# Designing a minibinder against a RinA family regulator

The binder covers a largely helical surface of a phage transcriptional regulator of the RinA family, from Bacillota. That surface brings together a helix near the start of the target chain, one from the middle and one near the end, with greasy side chains set among charged and polar ones. The binder has 82 residues and presents two helices and a loop.

Target sequence, possibly a single domain of the protein: MVKTGTVHTEILKSLVNEFLSYSYWQRQKSELEEDLAILEERMYELSGISYDGIPQKNRKQNQESRLIQLITDKEKIEERLRFIQSKEDFVKEMMDIMSENDQEFIMKSLIYRSAYDTNDSIGMKSSITESGVRYKINTIISRTFEEYLTKETKKGGKVEQTAG

Starting binder: MSERERRGESSEELNEELKELWREFLELALEVLERMEEEGGEDREELEEIVKIIKQGSDWSRENILEAIEELREVLEEMKRR

The predicted pose of the binder on its target:
């Protein structure tokens, strides 16, 4: 018989994956921020060339097409940065709920987990078994998630919009 | 009304929209789980569909989250009718 435990497991896997991928997204964000800075410099250079007032017929058409492409590329980068920021904010908000001991464990077991780490190697450093590591991760994340959903850390403080 | 539609569309407003959608998705998924645990009447096909919806929303695309929210709301309405 299929049980509700499968649904719970899927929710939990999704939550844990956000912590596992956090460092990857931070690196992607840094790369995109560099790309954005380079792109904005190119857009500034094109605007300065247009302001020189030295008209060349073919040049004007090429400049407009190039500027449109740069605007499009900028919008894609900005959309991706917003996506990454939302994912980072979620992890940070979850971490803020945790105790210091739980934060330290999640940092070591998930956020700073290397490609060579296993639950067994992490457990050896903490004097617990591989299954103990898995159990501890699941317990911390599940408890934190329940608190995250009941807290009004973001909505209650800001969305008291008409004090209703 | 304007907050609900977010017509001001600054970069910050779009970021807050995605975070709010993610939170709503997670709340609905948990509510579905709680009702399943209370009632326990779902068959295998229904459980597999719910798992599929949760996987879809976990992709964090705005389109996928919105679709998952709508589907979870439909699941909850069907559960209330039982």
């Amino acid at each position: 018989m299929v049980k509700t435990g499968t649904v719970h497991t899927e929710i939990l896997k999704s939550l844990v994956n956000e912590f596992l991928s956090y460092s990857y997204w931070q690196r992607q964000k840094s790369e995109l921020e560099e790309d954005l800075a380079i792109l904005e410099e190119r857009m500034y250079e094109l605007s300065g060339i247009s302001y020189d007032g030295i008209p060349q017929k073919n040049r004007k058409q090429n400049q407009e097409s190039r500027l449109i492409q740069l605007i499009t590329d900028k919008e894609k980068i900005e959309e991706r940065l917003r996506f990454i920021q939302s994912k980072e904010d979620f992890v940070k908000e979850m971490m803020d709920i945790m105790s210091e001991n739980d934060q330290e464990f999640i940092m070591k077991s998930l956020i700073y987990r290397s490609a060579y780490d296993t639950n067994d190697s992490i457990g050896m450093k903490s004097s617990i078994t591989e299954s103990g590591v898995r159990y501890k991760i699941n317990t911390i994340i599940s408890r934190t998630f329940e608190e995250y959903l009941t807290k009004e850390t973001k909505k209650g403080g800001k969305v008291e919009q008409t004090a209703g | 009304m304007s907050e609900r539609e977010r017509r001001g569309e600054s970069s910050e407003e779009l970021n807050e929209e995605l975070k709010e959608l993610w939170r709503e998705f997670l709340e609905l998924a948990l509510e579905v789980l709680e009702r399943m645990e209370e009632e326990g009447g779902e068959d295998r096909e229904e459980l597999e569909e719910i798992v599929k919806i949760i996987k879809q929303g976990s992709d964090w695309s705005r389109e996928n989250i919105l679709e998952a929210i709508e589907e979870l709301r439909e699941v909850l309405e069907e559960m209330k009718r039982r």

Every structure here, and every gain, loss or tie, is computed rather than measured. Each variant makes one change to the best design so far. The changed residue is always the binder's, and the residues it contacts are the target's.

## The binder's helices and the two ends of the target chain

Is changing isoleucine 54 to alanine predicted to improve on the starting design?

Result: No, it is a large step backward. Ile54, in the binder's second helix, rests against the target's Ile11, and with alanine the binder has no reliable modelled position. A lone methyl group probably cannot fill this greasy contact.

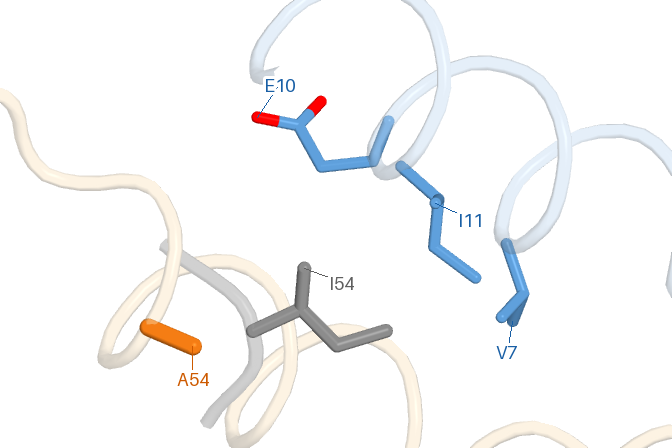
Isoleucine 54 to alanine, overlaid on the earlier pose near Val7, Glu10 and Ile11, with the old side chain gray, the new one orange and target residues blue. In every panel, a dashed line is a polar contact in that particular model; a bond that most other predictions lack is treated as absent in the text.

What does changing glutamate 27 to methionine do to predicted binding?

Result: It impairs it. Glu27, in the first helix, lies against the target's Leu149. Methionine might seem a natural partner for leucine, but the variant cannot be placed with confidence, and the old contact does not explain why.

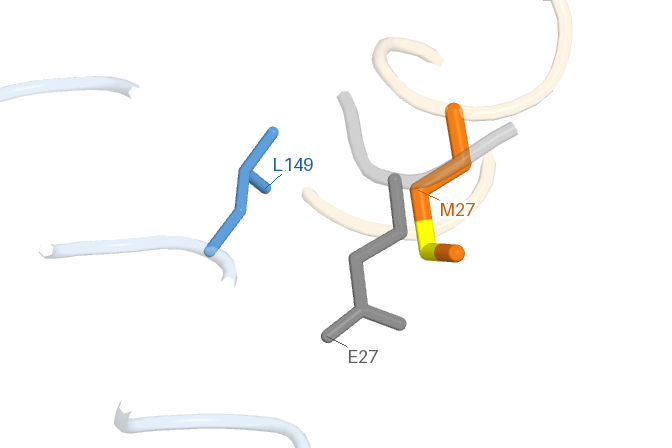
Glutamate 27 to methionine beside the target's Leu149.

Would changing methionine 36 to leucine leave predicted binding unaffected?

Result: No, it rises sharply, and the change is kept. In the first helix, Met36 touches the target's Thr4 and Val7, whereas leucine touches only Val7. A shorter, less flexible side chain may settle more neatly there, though the contacts do not account for so large a gain.

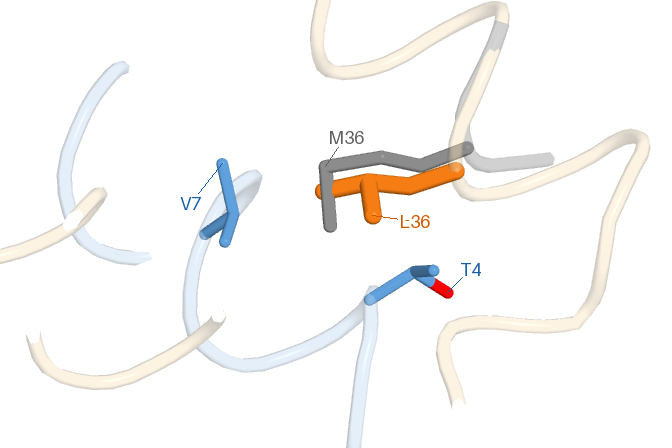
Methionine 36 to leucine near the target's Thr4 and Val7.

Is changing leucine 33 to glycine expected to raise or lower binding?

Result: Raise it, and this change is also carried forward. Leu33, in the first helix, covers the target's Val7, His8 and Ile11, while glycine only grazes the first two. The binder shifts, bringing its Glu37 against His8 and giving up some contacts with Ser86 and Lys3. Removing bulk may allow a better overall seating, despite glycine's usual cost to a helix.

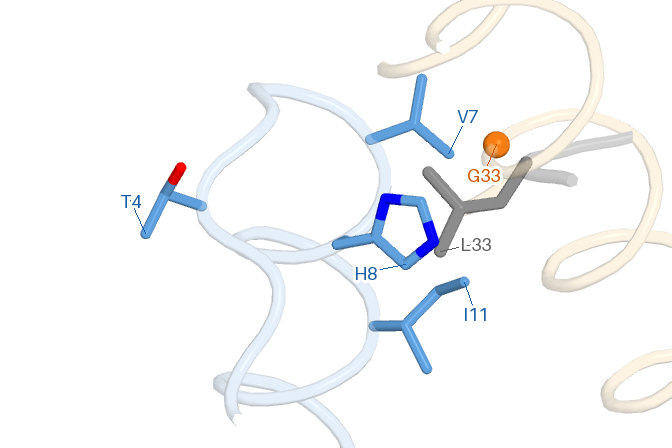
Leucine 33 to glycine among the target's Thr4, Val7, His8 and Ile11.

Does changing isoleucine 50 to proline give a stronger or weaker predicted binder?

Result: Weaker. Ile50 sits against the target's Val7, which proline scarcely reaches, although the binder's Ile54 regains contact with Ile11. Proline also lacks the backbone hydrogen that helices use for bonding, so it may strain the second helix.

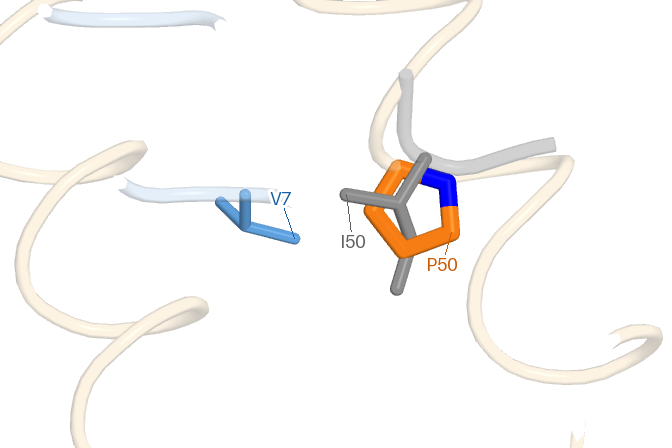
Isoleucine 50 to proline beside the target's Val7.

## The loop and the helical faces on either side

Is changing tryptophan 60 to alanine predicted to beat the best design so far?

Result: No, it falls far behind. From the loop, Trp60 hydrogen-bonds to the target's Glu18 and nestles against that residue, Phe83, Ser86, Lys87 and Phe90. Alanine retains only Phe83. New contacts from the binder's first helix apparently cannot replace the broad ring and its bond.

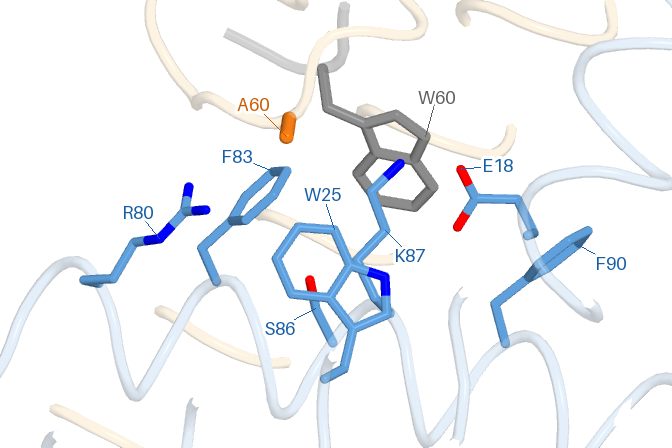
Tryptophan 60 to alanine, with target residues including Glu18, Phe83, Ser86, Lys87 and Phe90.

How does changing valine 51 to alanine affect modelled binding?

Result: It weakens it. Both side chains, in the second helix, touch the target's Glu10, so no lost partner explains the drop. Valine may simply cover more of the glutamate's carbon stem.

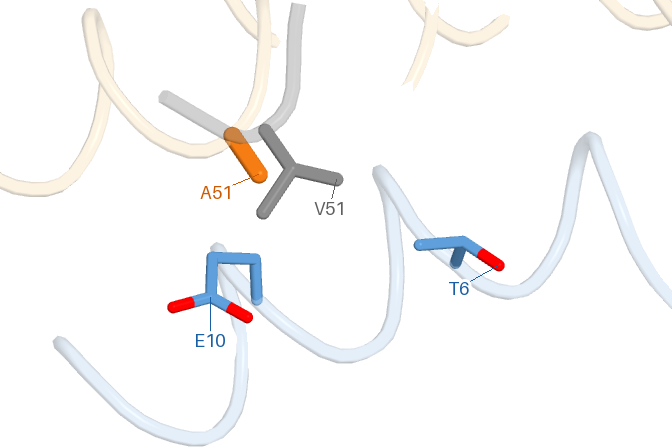
Valine 51 to alanine near the target's Thr6 and Glu10.

Is it true that changing leucine 18 to alanine makes no difference to predicted binding?

Result: No, binding drops. Leu18, in the first helix, leans on the target's Ser86, while alanine only brushes Ser86 and Phe83. The salt bridge from the binder's Lys19 to Asp89 and the hydrogen bond from its Arg23 to the Tyr148 backbone also disappear, suggesting that leucine steadies this stretch of helix.

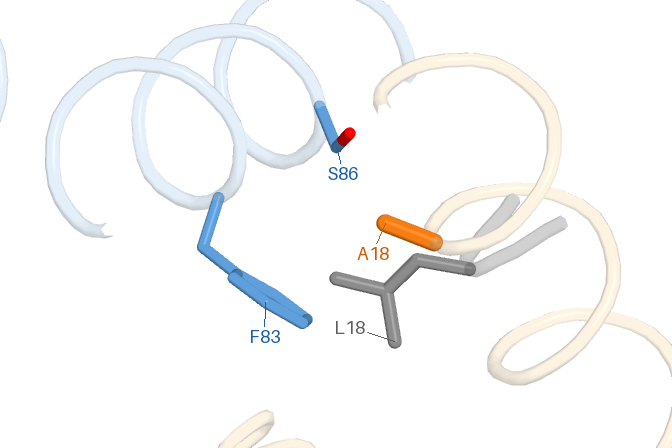
Leucine 18 to alanine near the target's Phe83 and Ser86.

Would changing asparagine 15 to tyrosine be expected to raise or lower binding?

Result: Neither; it stays about level, and asparagine remains. Asn15, in the first helix, hydrogen-bonds to the target's Ser86. Tyrosine spreads across Arg82, Gln85, Ser86 and Asp89 and bonds to Asp89, but the binder's Lys19 loses its salt bridge to that same aspartate. Gains and losses seem to cancel.

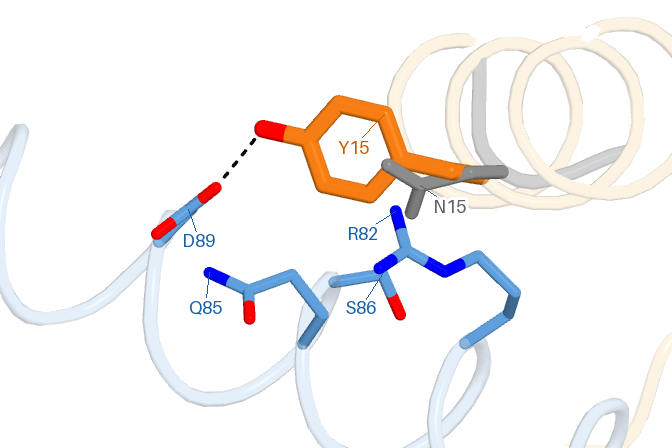
Asparagine 15 to tyrosine with the target's Arg82, Gln85, Ser86 and Asp89.

Is the arginine 7 to valine variant predicted to bind more strongly or more weakly?

Result: Neither, it is about on par and is not kept. In these models, neither side chain keeps a lasting contact with the target from this early position in the first helix, which may be why removing the charge matters little.

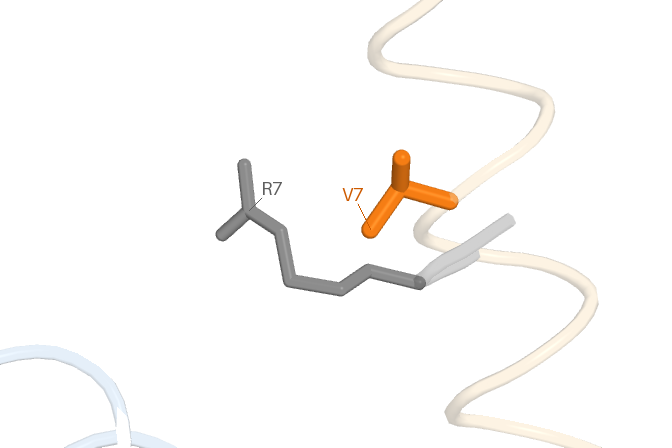
Arginine 7 to valine, with the old binder overlaid on the new pose and no target residue near enough to draw.

## The rim and the aromatic patch

Does changing leucine 47 to alanine make for a predicted improvement?

Result: Yes, and it joins the best design so far. Leu47, in the second helix, only skims the target's Val7, and alanine lightly touches Thr6 and Val7. Elsewhere, the binder's Glu42 gains a hydrogen bond to the Thr6 backbone, Val51 meets Thr6 and Ile54 meets Ile11, while Leu36 leaves Val7. The smaller side chain probably lets its neighbours move closer.

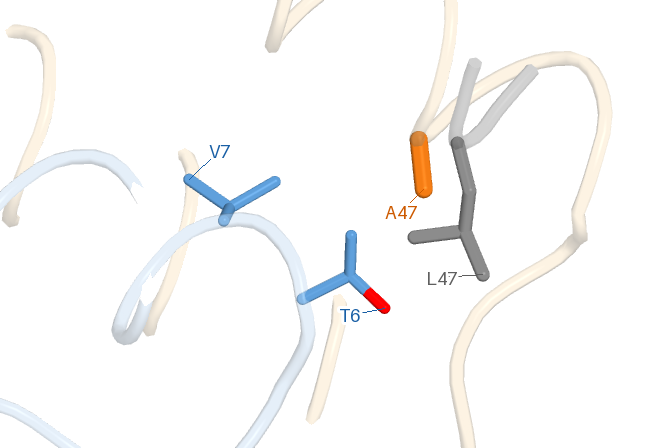
Leucine 47 to alanine near the target's Thr6 and Val7.

What does changing tryptophan 60 to valine do to computed binding?

Result: It impairs it severely. Like alanine, valine keeps only the target's Phe83 from tryptophan's partners, and the binder's Asn15 and Leu18 lose contacts with Ser86. Greasiness alone seems insufficient in this loop position.

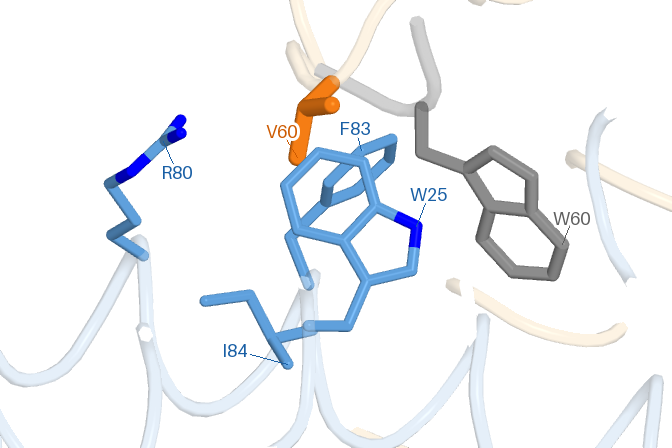
Tryptophan 60 to valine near the target's Trp25, Arg80, Phe83 and Ile84, with the old binder overlaid on the new pose.

Would predicted binding be unaffected by changing glutamate 37 to lysine?

Result: Yes, essentially, so glutamate stays. Glu37, late in the first helix, touches the target's Lys3 and hydrogen-bonds to the Gly5 backbone. Lysine lies against His8 instead, and the binder's Glu34 gains a bond to His8 as Glu42 loses its bonds to Thr6. This rim appears to accept either charge by rearranging.

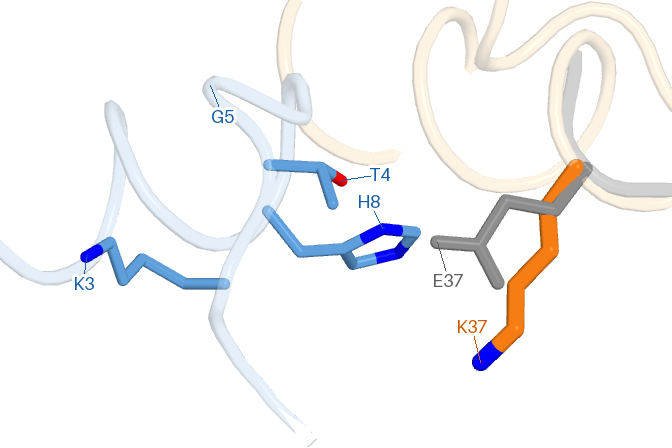
Glutamate 37 to lysine near the target's Lys3, Thr4, Gly5 and His8.

Should changing tryptophan 60 to asparagine raise or lower modelled binding?

Result: Lower it, though less drastically than alanine or valine did. Asparagine touches the target's Phe83 and Lys87 and hydrogen-bonds to Lys87, but misses Glu18, Ser86 and Phe90. The new bond may partly offset the loss of the ring.

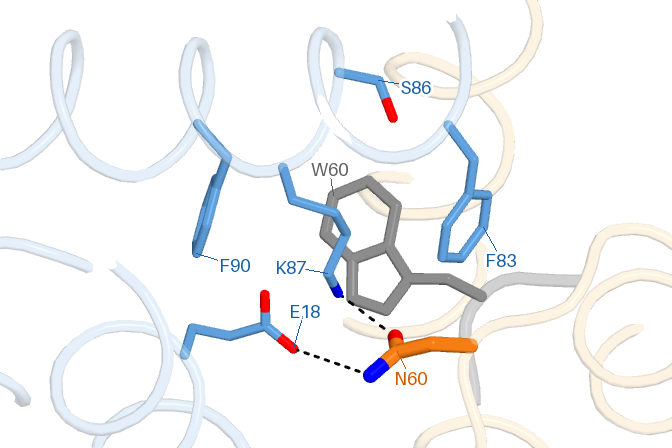
Tryptophan 60 to asparagine with the target's Glu18, Phe83, Ser86, Lys87 and Phe90.

Does changing tryptophan 22 to valine yield a stronger or weaker predicted binder?

Result: Much weaker. Trp22, in the first helix, presses against the target's Phe90, and with valine no dependable arrangement of the complex emerges. Valine is probably too short to replace the contact between the rings, and it suits a helix less well.

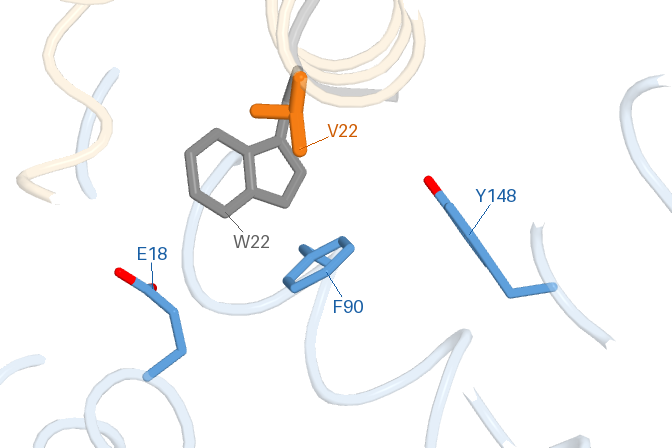
Tryptophan 22 to valine near the target's Glu18, Phe90 and Tyr148.

Is changing glutamate 20 to leucine predicted to be an improvement?

Result: No, the two are roughly equal, and glutamate is retained. Glu20, in the first helix, forms a salt bridge with the target's Lys155, whereas leucine makes only glancing contact with Thr153. Salt bridges exposed to water often contribute little, which may apply here.

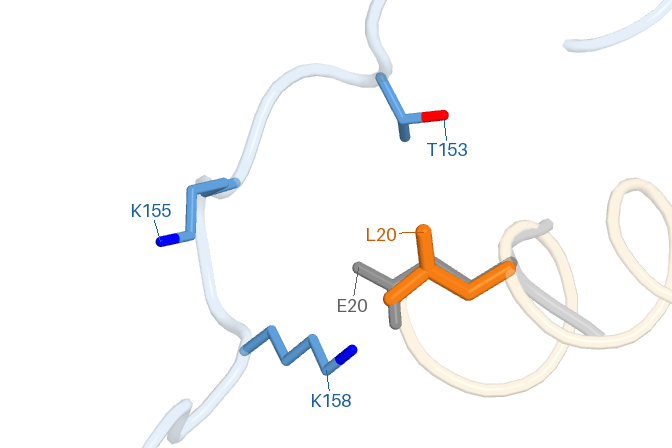
Glutamate 20 to leucine near the target's Thr153, Lys155 and Lys158.

What effect does changing valine 51 to tyrosine have on expected binding?

Result: It reduces it greatly. Val51 now touches the target's Thr6 and Glu10, and tyrosine keeps only Glu10. The binder's Lys55 also leaves Glu10, and its Glu37 loses the bond to Gly5. Since alanine also did worse, the space seems suited to a side chain of intermediate size.

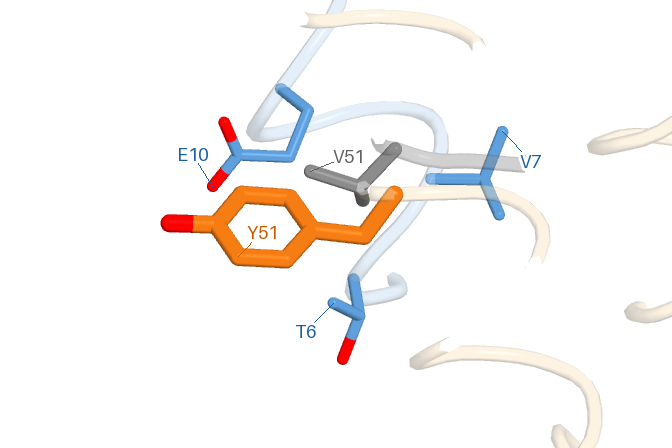
Valine 51 to tyrosine near the target's Thr6, Val7 and Glu10.

## The whole interface

The best design overall carries methionine 36 to leucine, leucine 33 to glycine and leucine 47 to alanine. It is predicted to bind far better than the starting design, with a confidently modelled interface.

Final binder: MSERERRGESSEELNEELKELWREFLELALEVGERLEEEGGEDREEAEEIVKIIKQGSDWSRENILEAIEELREVLEEMKRR

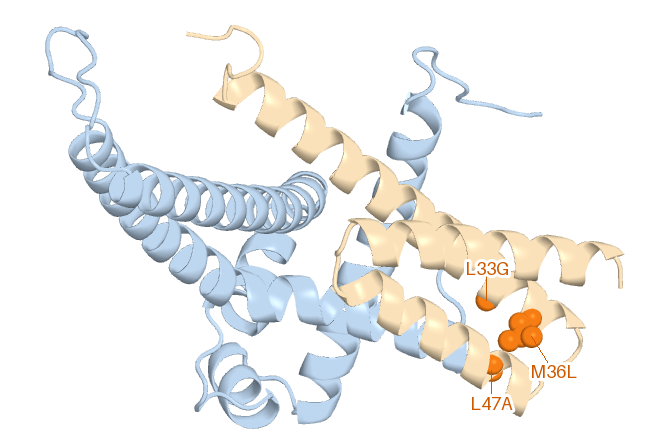
The final complex, with the target pale blue, the binder pale orange and the side chains that differ from the start as orange spheres.

The predictions favor two large aromatic side chains on the binder: Trp22 against the target's Phe90, and Trp60 spanning Phe83 to Phe90 while bonding to Glu18. They also favor medium-sized greasy ones, with Leu18 at the target's Ser86, Ile50 at Val7, Val51 at Thr6 and Glu10, and Ile54 at Ile11. Glutamate is preferred to methionine at binder position 27, facing Leu149.

Near the target's Val7, the models reward leucine at binder position 36 and less bulk at 33 and 47. Positions 7, 15, 20 and 37 each tolerate the one alternative tried. The predictions argue against shrinking either tryptophan, cutting 18, 51 or 54 back to alanine, crowding 51 with tyrosine, or placing proline at 50.